Scientist: The target is a winged helix-turn-helix domain-containing protein from Bacteroidia, possibly just one domain of it: MYKQDIKINSDLIWNLLSDVNALSIEEIEELTGYNEKFIYMALGWLLKENKILLTEKHGILYVESLKSDYSEMYF

The starting binder is a nanobody, numbered sequentially along its chain: QVQLQESGGGLVQAGGSLRLTCALSERTANIFYYGWFRQPPGKEREFVASLIASSGFLHYTDSVKGRFTISRDNAENTLYLQMNSLKTEDTAVYYCAAYERGSGYYGRRTAYWGQGTQVTVSS

The predicted pose of the binder on its target:
């Protein structure tokens, strides 16, 4: 139940980031219908795959995409 | 300002079908997300289905998978929700929504909402 569902949820969040560089946790909740618990599990999956960064700006947590980087950065 | 207008709602018996239409008043390239939401009687508005503009990626809430299909006609600037095998639990006011990409990197994106169309599924 958890592992496959987490992967599927992570794919949705990854696709949301296809047109934008960052989304707040609240925006992800609105756009996916997922509760916060499931969102963080899916983010853990994306972090493990090195697809995203988490950034805090003015007390708001944002999820940022790494997929548009055409100059590979190994650092 | 983009205005959204839903149509196609009505009364239908369980097992029946309806097709909802959402007309957007103006074409804009700045929309990244199209969605359908619904508000059942006495409950909060909930997510139903979404379509990501650039990839075409579709997502559905579990209760409608296999029964509902979201689609978009690019030329007509129109979003659809085909609802098959309707259940009494699908009774709700259905809303379409469109979210802008925005011009900033951080901050709340502008969302446009329709006024809603009633769907009533009788047993």
């Amino acid at each position: 139940m958890y592992k496959q569902d987490i992967k599927i949820n992570s794919d949705l969040i990854w696709n949301l980031l296809s047109d934008v560089n960052a989304l707040s946790i609240e925006e992800i909740e609105e756009l996916t219908g997922y509760n916060e618990k499931f969102i963080y599990m899916a983010l853990g999956w994306l972090l493990k795959e090195n697809k995203i960064l988490l950034t805090e700006k003015h007390g708001i947590l944002y999820v940022e995409s790494l997929k548009s980087d055409y100059s590979e950065m190994y650092f | 300002q983009v205005q959204l207008q839903e149509s196609g709602g009505g009364l239908v018996q369980a097992g029946g079908s309806l097709r909802l239409t959402c007309a957007l008043s103006e074409r804009t390239a700045n929309i990244f997300y199209y969605g359908w939401f619904r508000q059942p009687p006495g409950k909060e508005r909930e997510f139903v289905a979404s379509l990501i503009a650039s990839s075409g990626f579709l997502h559905y809430t579990d209760s409608v998978k296999g029964r509902f299909t979201i689609s978009r006609d690019n030329a007509e600037n129109t979003l659809y929700l085909q609802m098959n095998s309707l259940k009494t639990e699908d009774t709700a006011v259905y809303y379409c929504a469109a979210y802008e990409r925005g011009s900033g990197y951080y901050g709340r994106r502008t969302a446009y909402w329709g006024q809603g169309t009633q769907v009533t599924v009788s047993s």

How does it sit?

Colleague: The structures and binding outcomes here are all predictions, with no affinity measurements behind them. The binder's F32 and Y33 in CDR1, framework F47 and CDR3's Y99 gather around target L31. CDR2 lies along the target helix bearing L12, N15 and L16. CDR3 also brings arginines to the target's acidic D19, E26, E27 and E30, and sets Y106 against the strands carrying K57, Y62 and E64.

Scientist: Each round alters the parent, meaning the best design so far. Does G107Y, in CDR3, reduce affinity?

Colleague: No, predicted affinity seems steady, so the parent stays. The glycine's backbone hydrogen bond to target Y62 goes, and the tyrosine only grazes Y62 and E27. Binder R109 loses its salt bridge to target E27, while binder Y106 and R108 gain contacts, which may compensate.

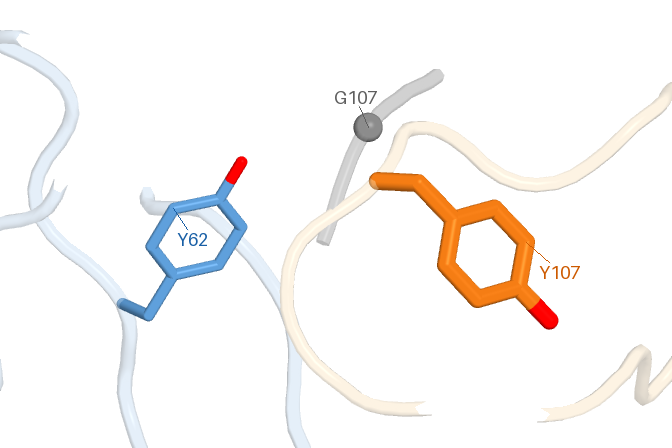
G107Y beside target Y62, with the old side chain gray, the new one orange and target residues blue. Each close-up shows one of several predicted models, with close polar atoms joined by dashes; the discussion ignores those that don't recur across predictions.

Scientist: Evaluate H59V in CDR2 together with Y106K in CDR3.

Colleague: Predicted affinity decreases, and both are dropped. Histidine touches target L12, T32 and Y34 and hydrogen-bonds to the T32 backbone; valine keeps only L12. Lysine finds no lasting partner where tyrosine covers target A22, K57, Y62 and E64. Either loss could be responsible.

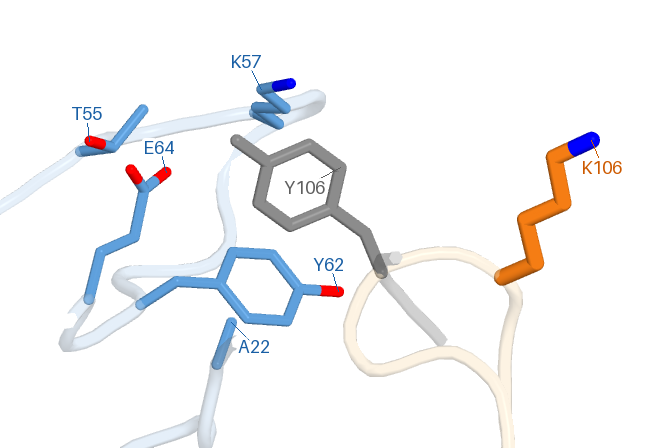
Y106K with target A22, T55, K57, Y62 and E64.

Scientist: Would Y33L, in CDR1, hurt how the binder sticks?

Colleague: Yes, it's predicted to hurt, so tyrosine stays. Leucine still touches target L31, but gives up L16 and the hydrogen bond to the L31 backbone. Hydrophobicity alone appears insufficient without tyrosine's reach and hydroxyl.

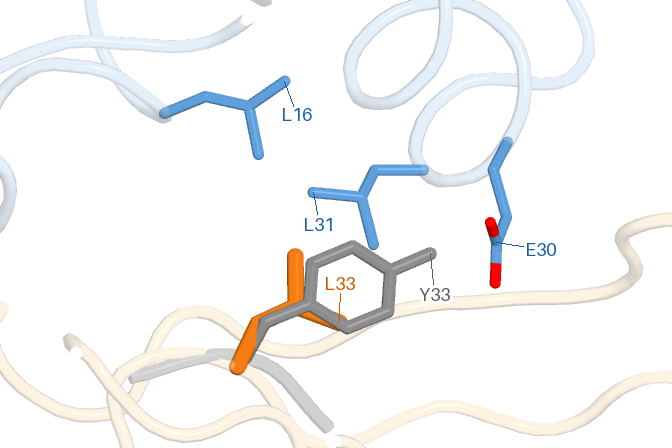
Y33L with target L16, E30 and L31.

Scientist: Does a variant with Y99W and R101Y, both in CDR3, retain, exceed or fall short of the parent's binding?

Colleague: It falls far short in the prediction and is set aside. Tryptophan keeps target L31 and adds E30, while Y101 keeps V20 but cannot form arginine's salt bridge to D19. Binder F47 also loses target L31, and binder R109 loses V20. The larger ring may disturb its neighbours, though neither substitution is isolated.

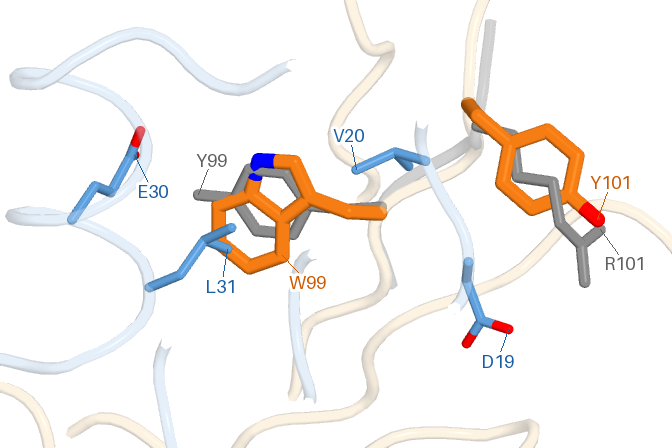
R101Y and Y99W with target D19, V20, E30 and L31.

Scientist: Do F32E in CDR1, S54D in CDR2 and R109W in CDR3 together reduce affinity?

Colleague: Yes, predicted affinity drops sharply, and the parent stands. No reliable binding arrangement emerges, so I can't describe new contacts. In the parent, F32 and S54 both touch target D19, and R109 pairs with target E27. Adding acids near D19 while removing a positive charge plausibly makes this acidic surface repellent.

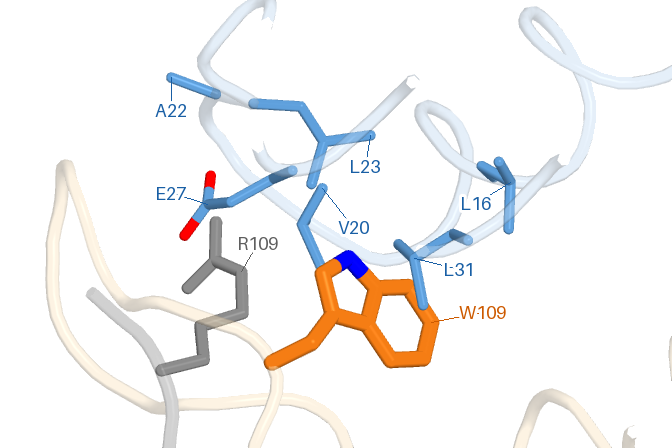
R109W with target L16, V20, A22, L23, E27 and L31.

Scientist: What is the effect of Y105R, in CDR3?

Colleague: Predicted affinity increases, and this becomes the parent. Tyrosine only brushes target N21 and A22. Arginine rests against N21 and forms a salt bridge with E64, which probably explains the gain, even as binder S54 loses its hydrogen bond to target S18.

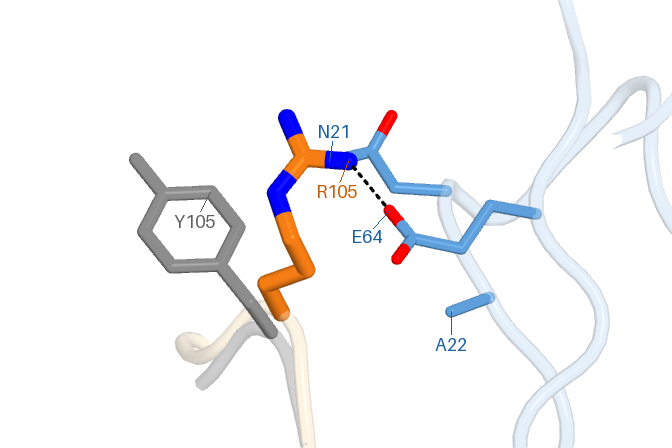
Y105R with target N21, A22 and E64.

Scientist: Would Y99F with Y106G, both in CDR3, hurt binding?

Colleague: Yes, they're predicted to hurt badly, and neither is kept. The binder adopts a different pose. Y99, which touches target L31 and hydrogen-bonds to E30 in this parent, becomes a phenylalanine lying against I8 and L12. G106 leaves the target's strands and just skims N35. Removing a hydroxyl and a whole ring may leave too little to hold CDR3 in place.

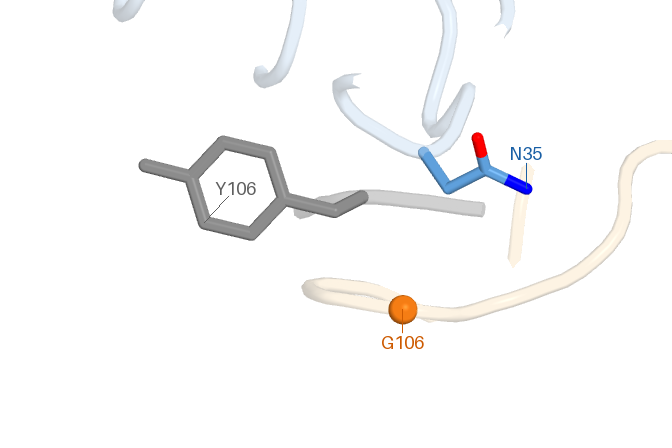
Y106G near target N35, with the two designs superimposed.

Scientist: How does the CDR3 combination R101K, R108K and R109F compare with the parent?

Colleague: Its predicted binding falls short, so the parent stays. K101 keeps target V20 but lacks the D19 salt bridge. Position 108 makes only light contact with target glutamates either way. F109 lies against target E27, E30 and L31, giving up V20 and arginine's hydrogen bond to the A22 backbone. Lost polar interactions may matter, but I can't single out one substitution.

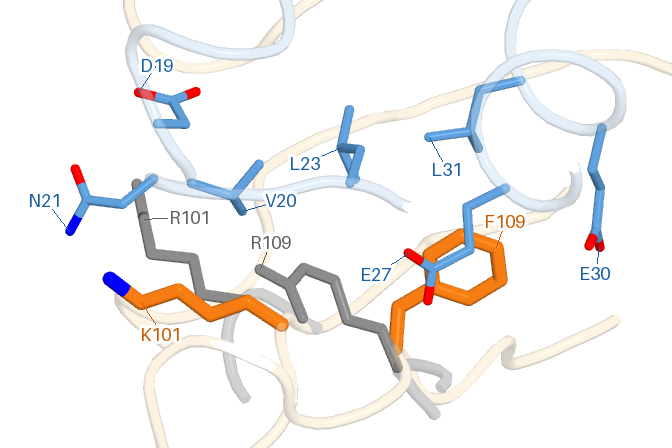
R109F and R101K with target D19, V20, N21, L23, E27, E30 and L31.

Scientist: Do F57W in CDR2 and R101P in CDR3 lower affinity?

Colleague: No, predicted affinity rises, and both are carried forward. Tryptophan keeps phenylalanine's contacts with target L12 and N15 and extends to D11. Proline hardly reaches target D19 and V20, so that salt bridge is dispensable here. Broader helix coverage or a stiffer loop could account for the improvement.

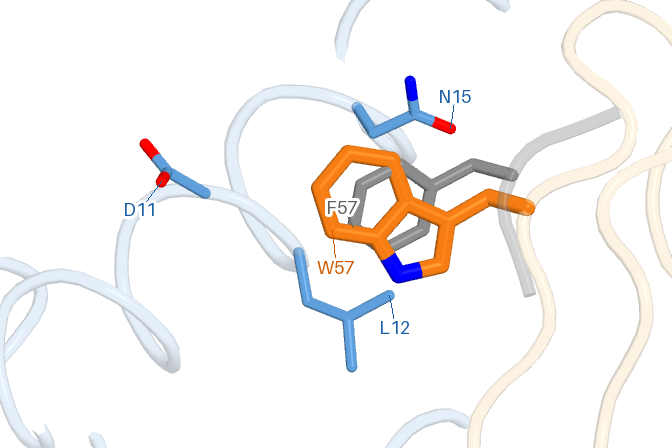
F57W with target D11, L12 and N15.

Scientist: Evaluate Y33P, in CDR1.

Colleague: Predicted affinity decreases greatly, so tyrosine remains. Proline makes no persistent target contact, and the pose shifts. The binder's own Y34 takes over target L16 and the hydrogen bond to the L31 backbone, but binder F32 and F47 lose contacts. That suggests Y33 helps position the surrounding interface.

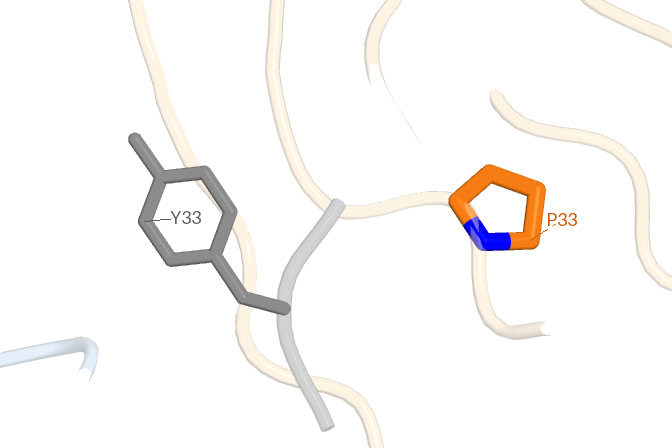
Y33P with the two designs superimposed and no target residues drawn.

Scientist: Would R105K, in CDR3, hurt binding?

Colleague: No, it likely has no real effect on predicted binding, and the parent keeps arginine. Lysine makes the same contact with target N21 and the same salt bridge to E64. A long, positive side chain seems to be what counts.

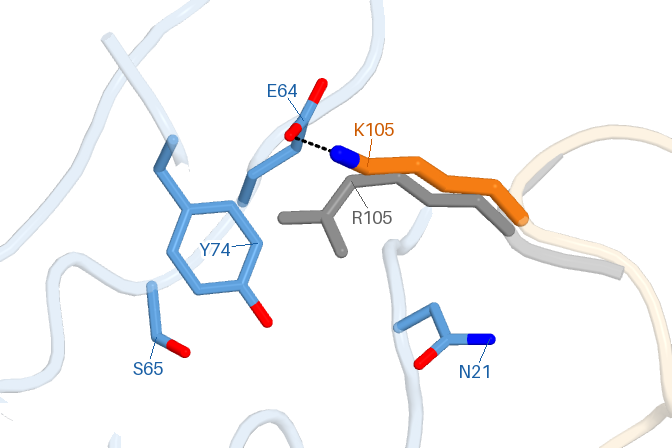
R105K with target N21, E64, S65 and Y74.

Scientist: Does Y106W, next door, retain, exceed or fall short of the parent's binding?

Colleague: It's predicted to retain it, and isn't adopted. Tryptophan covers target A22, K57, Y62 and E64 as tyrosine does, adding T55 but losing the hydrogen bond to E64. Either broad aromatic face appears to suit these strands.

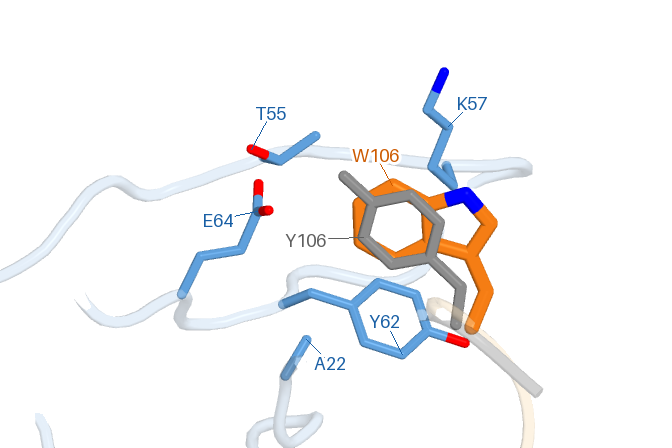
Y106W with target A22, T55, K57, Y62 and E64.

Scientist: Does Y33N, in CDR1, reduce affinity?

Colleague: Yes, predicted affinity falls steeply, with no trustworthy placement of the binder, and the parent stands. Asparagine can hydrogen-bond, but is probably too short and polar to span target L16 and L31. Taken with leucine and proline, it suggests this site needs tyrosine's combination of ring and hydroxyl.

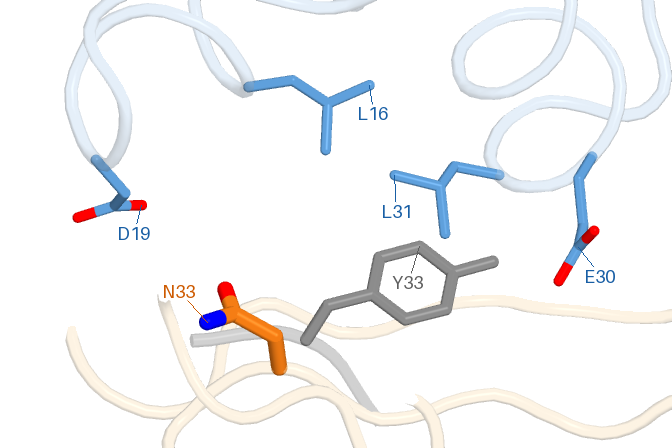
Y33N with target L16, D19, E30 and L31, with the two designs superimposed.

Scientist: Assess F32V in CDR1, S50L in CDR2 and T110I in CDR3 together.

Colleague: Predicted affinity increases, giving a new parent. Valine keeps target D19 but lets go of V20. Leucine settles against target L31, which serine scarcely reaches. Position 110 has no consistent target contact before or after. Binder Y33 switches its hydrogen bond from the target's L31 backbone to L16's, and binder R108 and R109 gain contacts with target E27. Better burial of L31 is a plausible cause, but the credit belongs to the set.

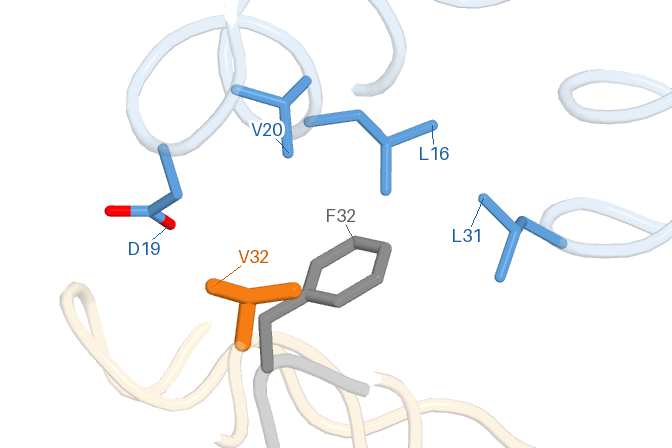
F32V with target L16, D19, V20 and L31.

Scientist: Would L50I in CDR2 with R108L in CDR3 hurt?

Colleague: Yes, they're predicted to weaken binding, and both are dropped. Isoleucine still touches target L31. L108 stays against target E27 but cannot make arginine's salt bridges to E26 and E30. The lost charge is the likelier cause, although isoleucine's different branching could contribute.

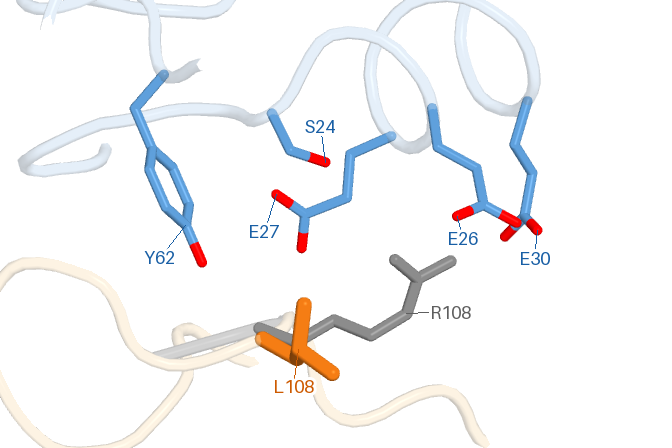
R108L with target S24, E26, E27, E30 and Y62.

Scientist: Where does R109Y, in CDR3, stand against the parent?

Colleague: It retains the predicted binding, so arginine stays. Tyrosine gives up target V20, the hydrogen bond to the A22 backbone and the E27 salt bridge. It keeps L23 and its own backbone hydrogen bond to E27, adds L31 and hydrogen-bonds to E30. These look like offsetting changes, so positive charge isn't essential here.

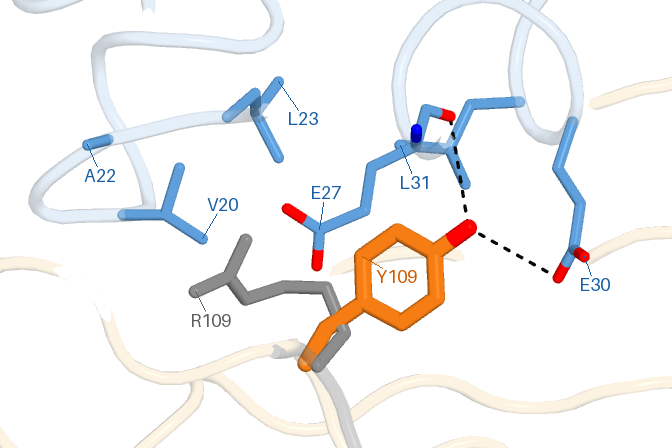
R109Y with target V20, A22, L23, E27, E30 and L31.

Scientist: Does S54H, in CDR2, reduce affinity?

Colleague: No, predicted affinity seems steady, and serine stays. Histidine leans against target D19 where serine hydrogen-bonds to it, apparently an even exchange.

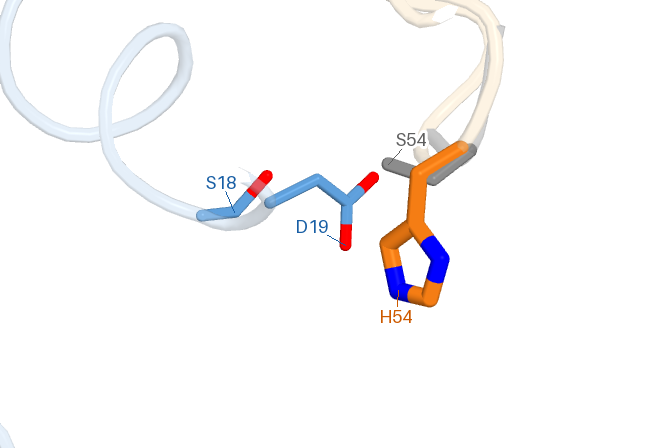
S54H with target S18 and D19.

Scientist: Which design comes out best overall?

Colleague: The one carrying F32V, S50L, F57W, R101P, Y105R and T110I. It's predicted to bind far better than the start, with a confidently modelled interface: QVQLQESGGGLVQAGGSLRLTCALSERTANIVYYGWFRQPPGKEREFVALLIASSGWLHYTDSVKGRFTISRDNAENTLYLQMNSLKTEDTAVYYCAAYEPGSGRYGRRIAYWGQGTQVTVSS

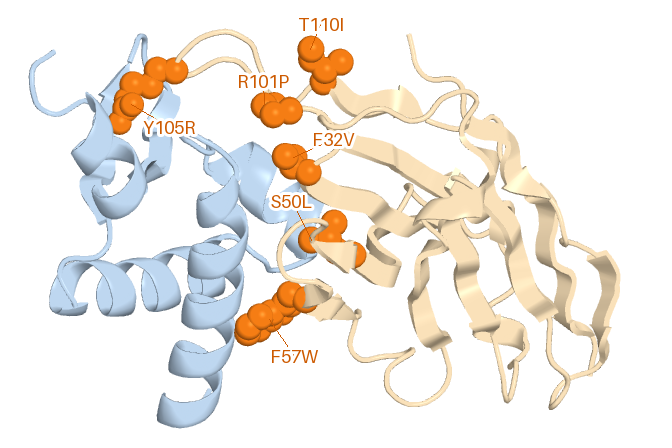
The whole final complex, with the target pale blue, the binder pale orange and side chains that differ from the start as orange spheres.

Scientist: So what does this target want from a binder?

Colleague: The predictions favor a hydrophobic cluster around target L31, made from binder Y33, F47, L50 and Y99, with the clearest case for tyrosine at 33. Binder I52, W57 and H59 cover the target's L12 to L16 stretch, though the support for particular side chains there comes only from combined substitutions.

In CDR3, they favor arginine or lysine at 105 for target E64, tyrosine or tryptophan at 106 for the strands, and probably arginine at 108 for target E26 and E30. Position 109 accepts arginine or tyrosine, both long and able to hydrogen-bond, while 101 can do without its charge.

They argue against replacing Y33 with a smaller residue and, less certainly, against removing the ring at 106, changing Y99 or placing acidic side chains near target D19.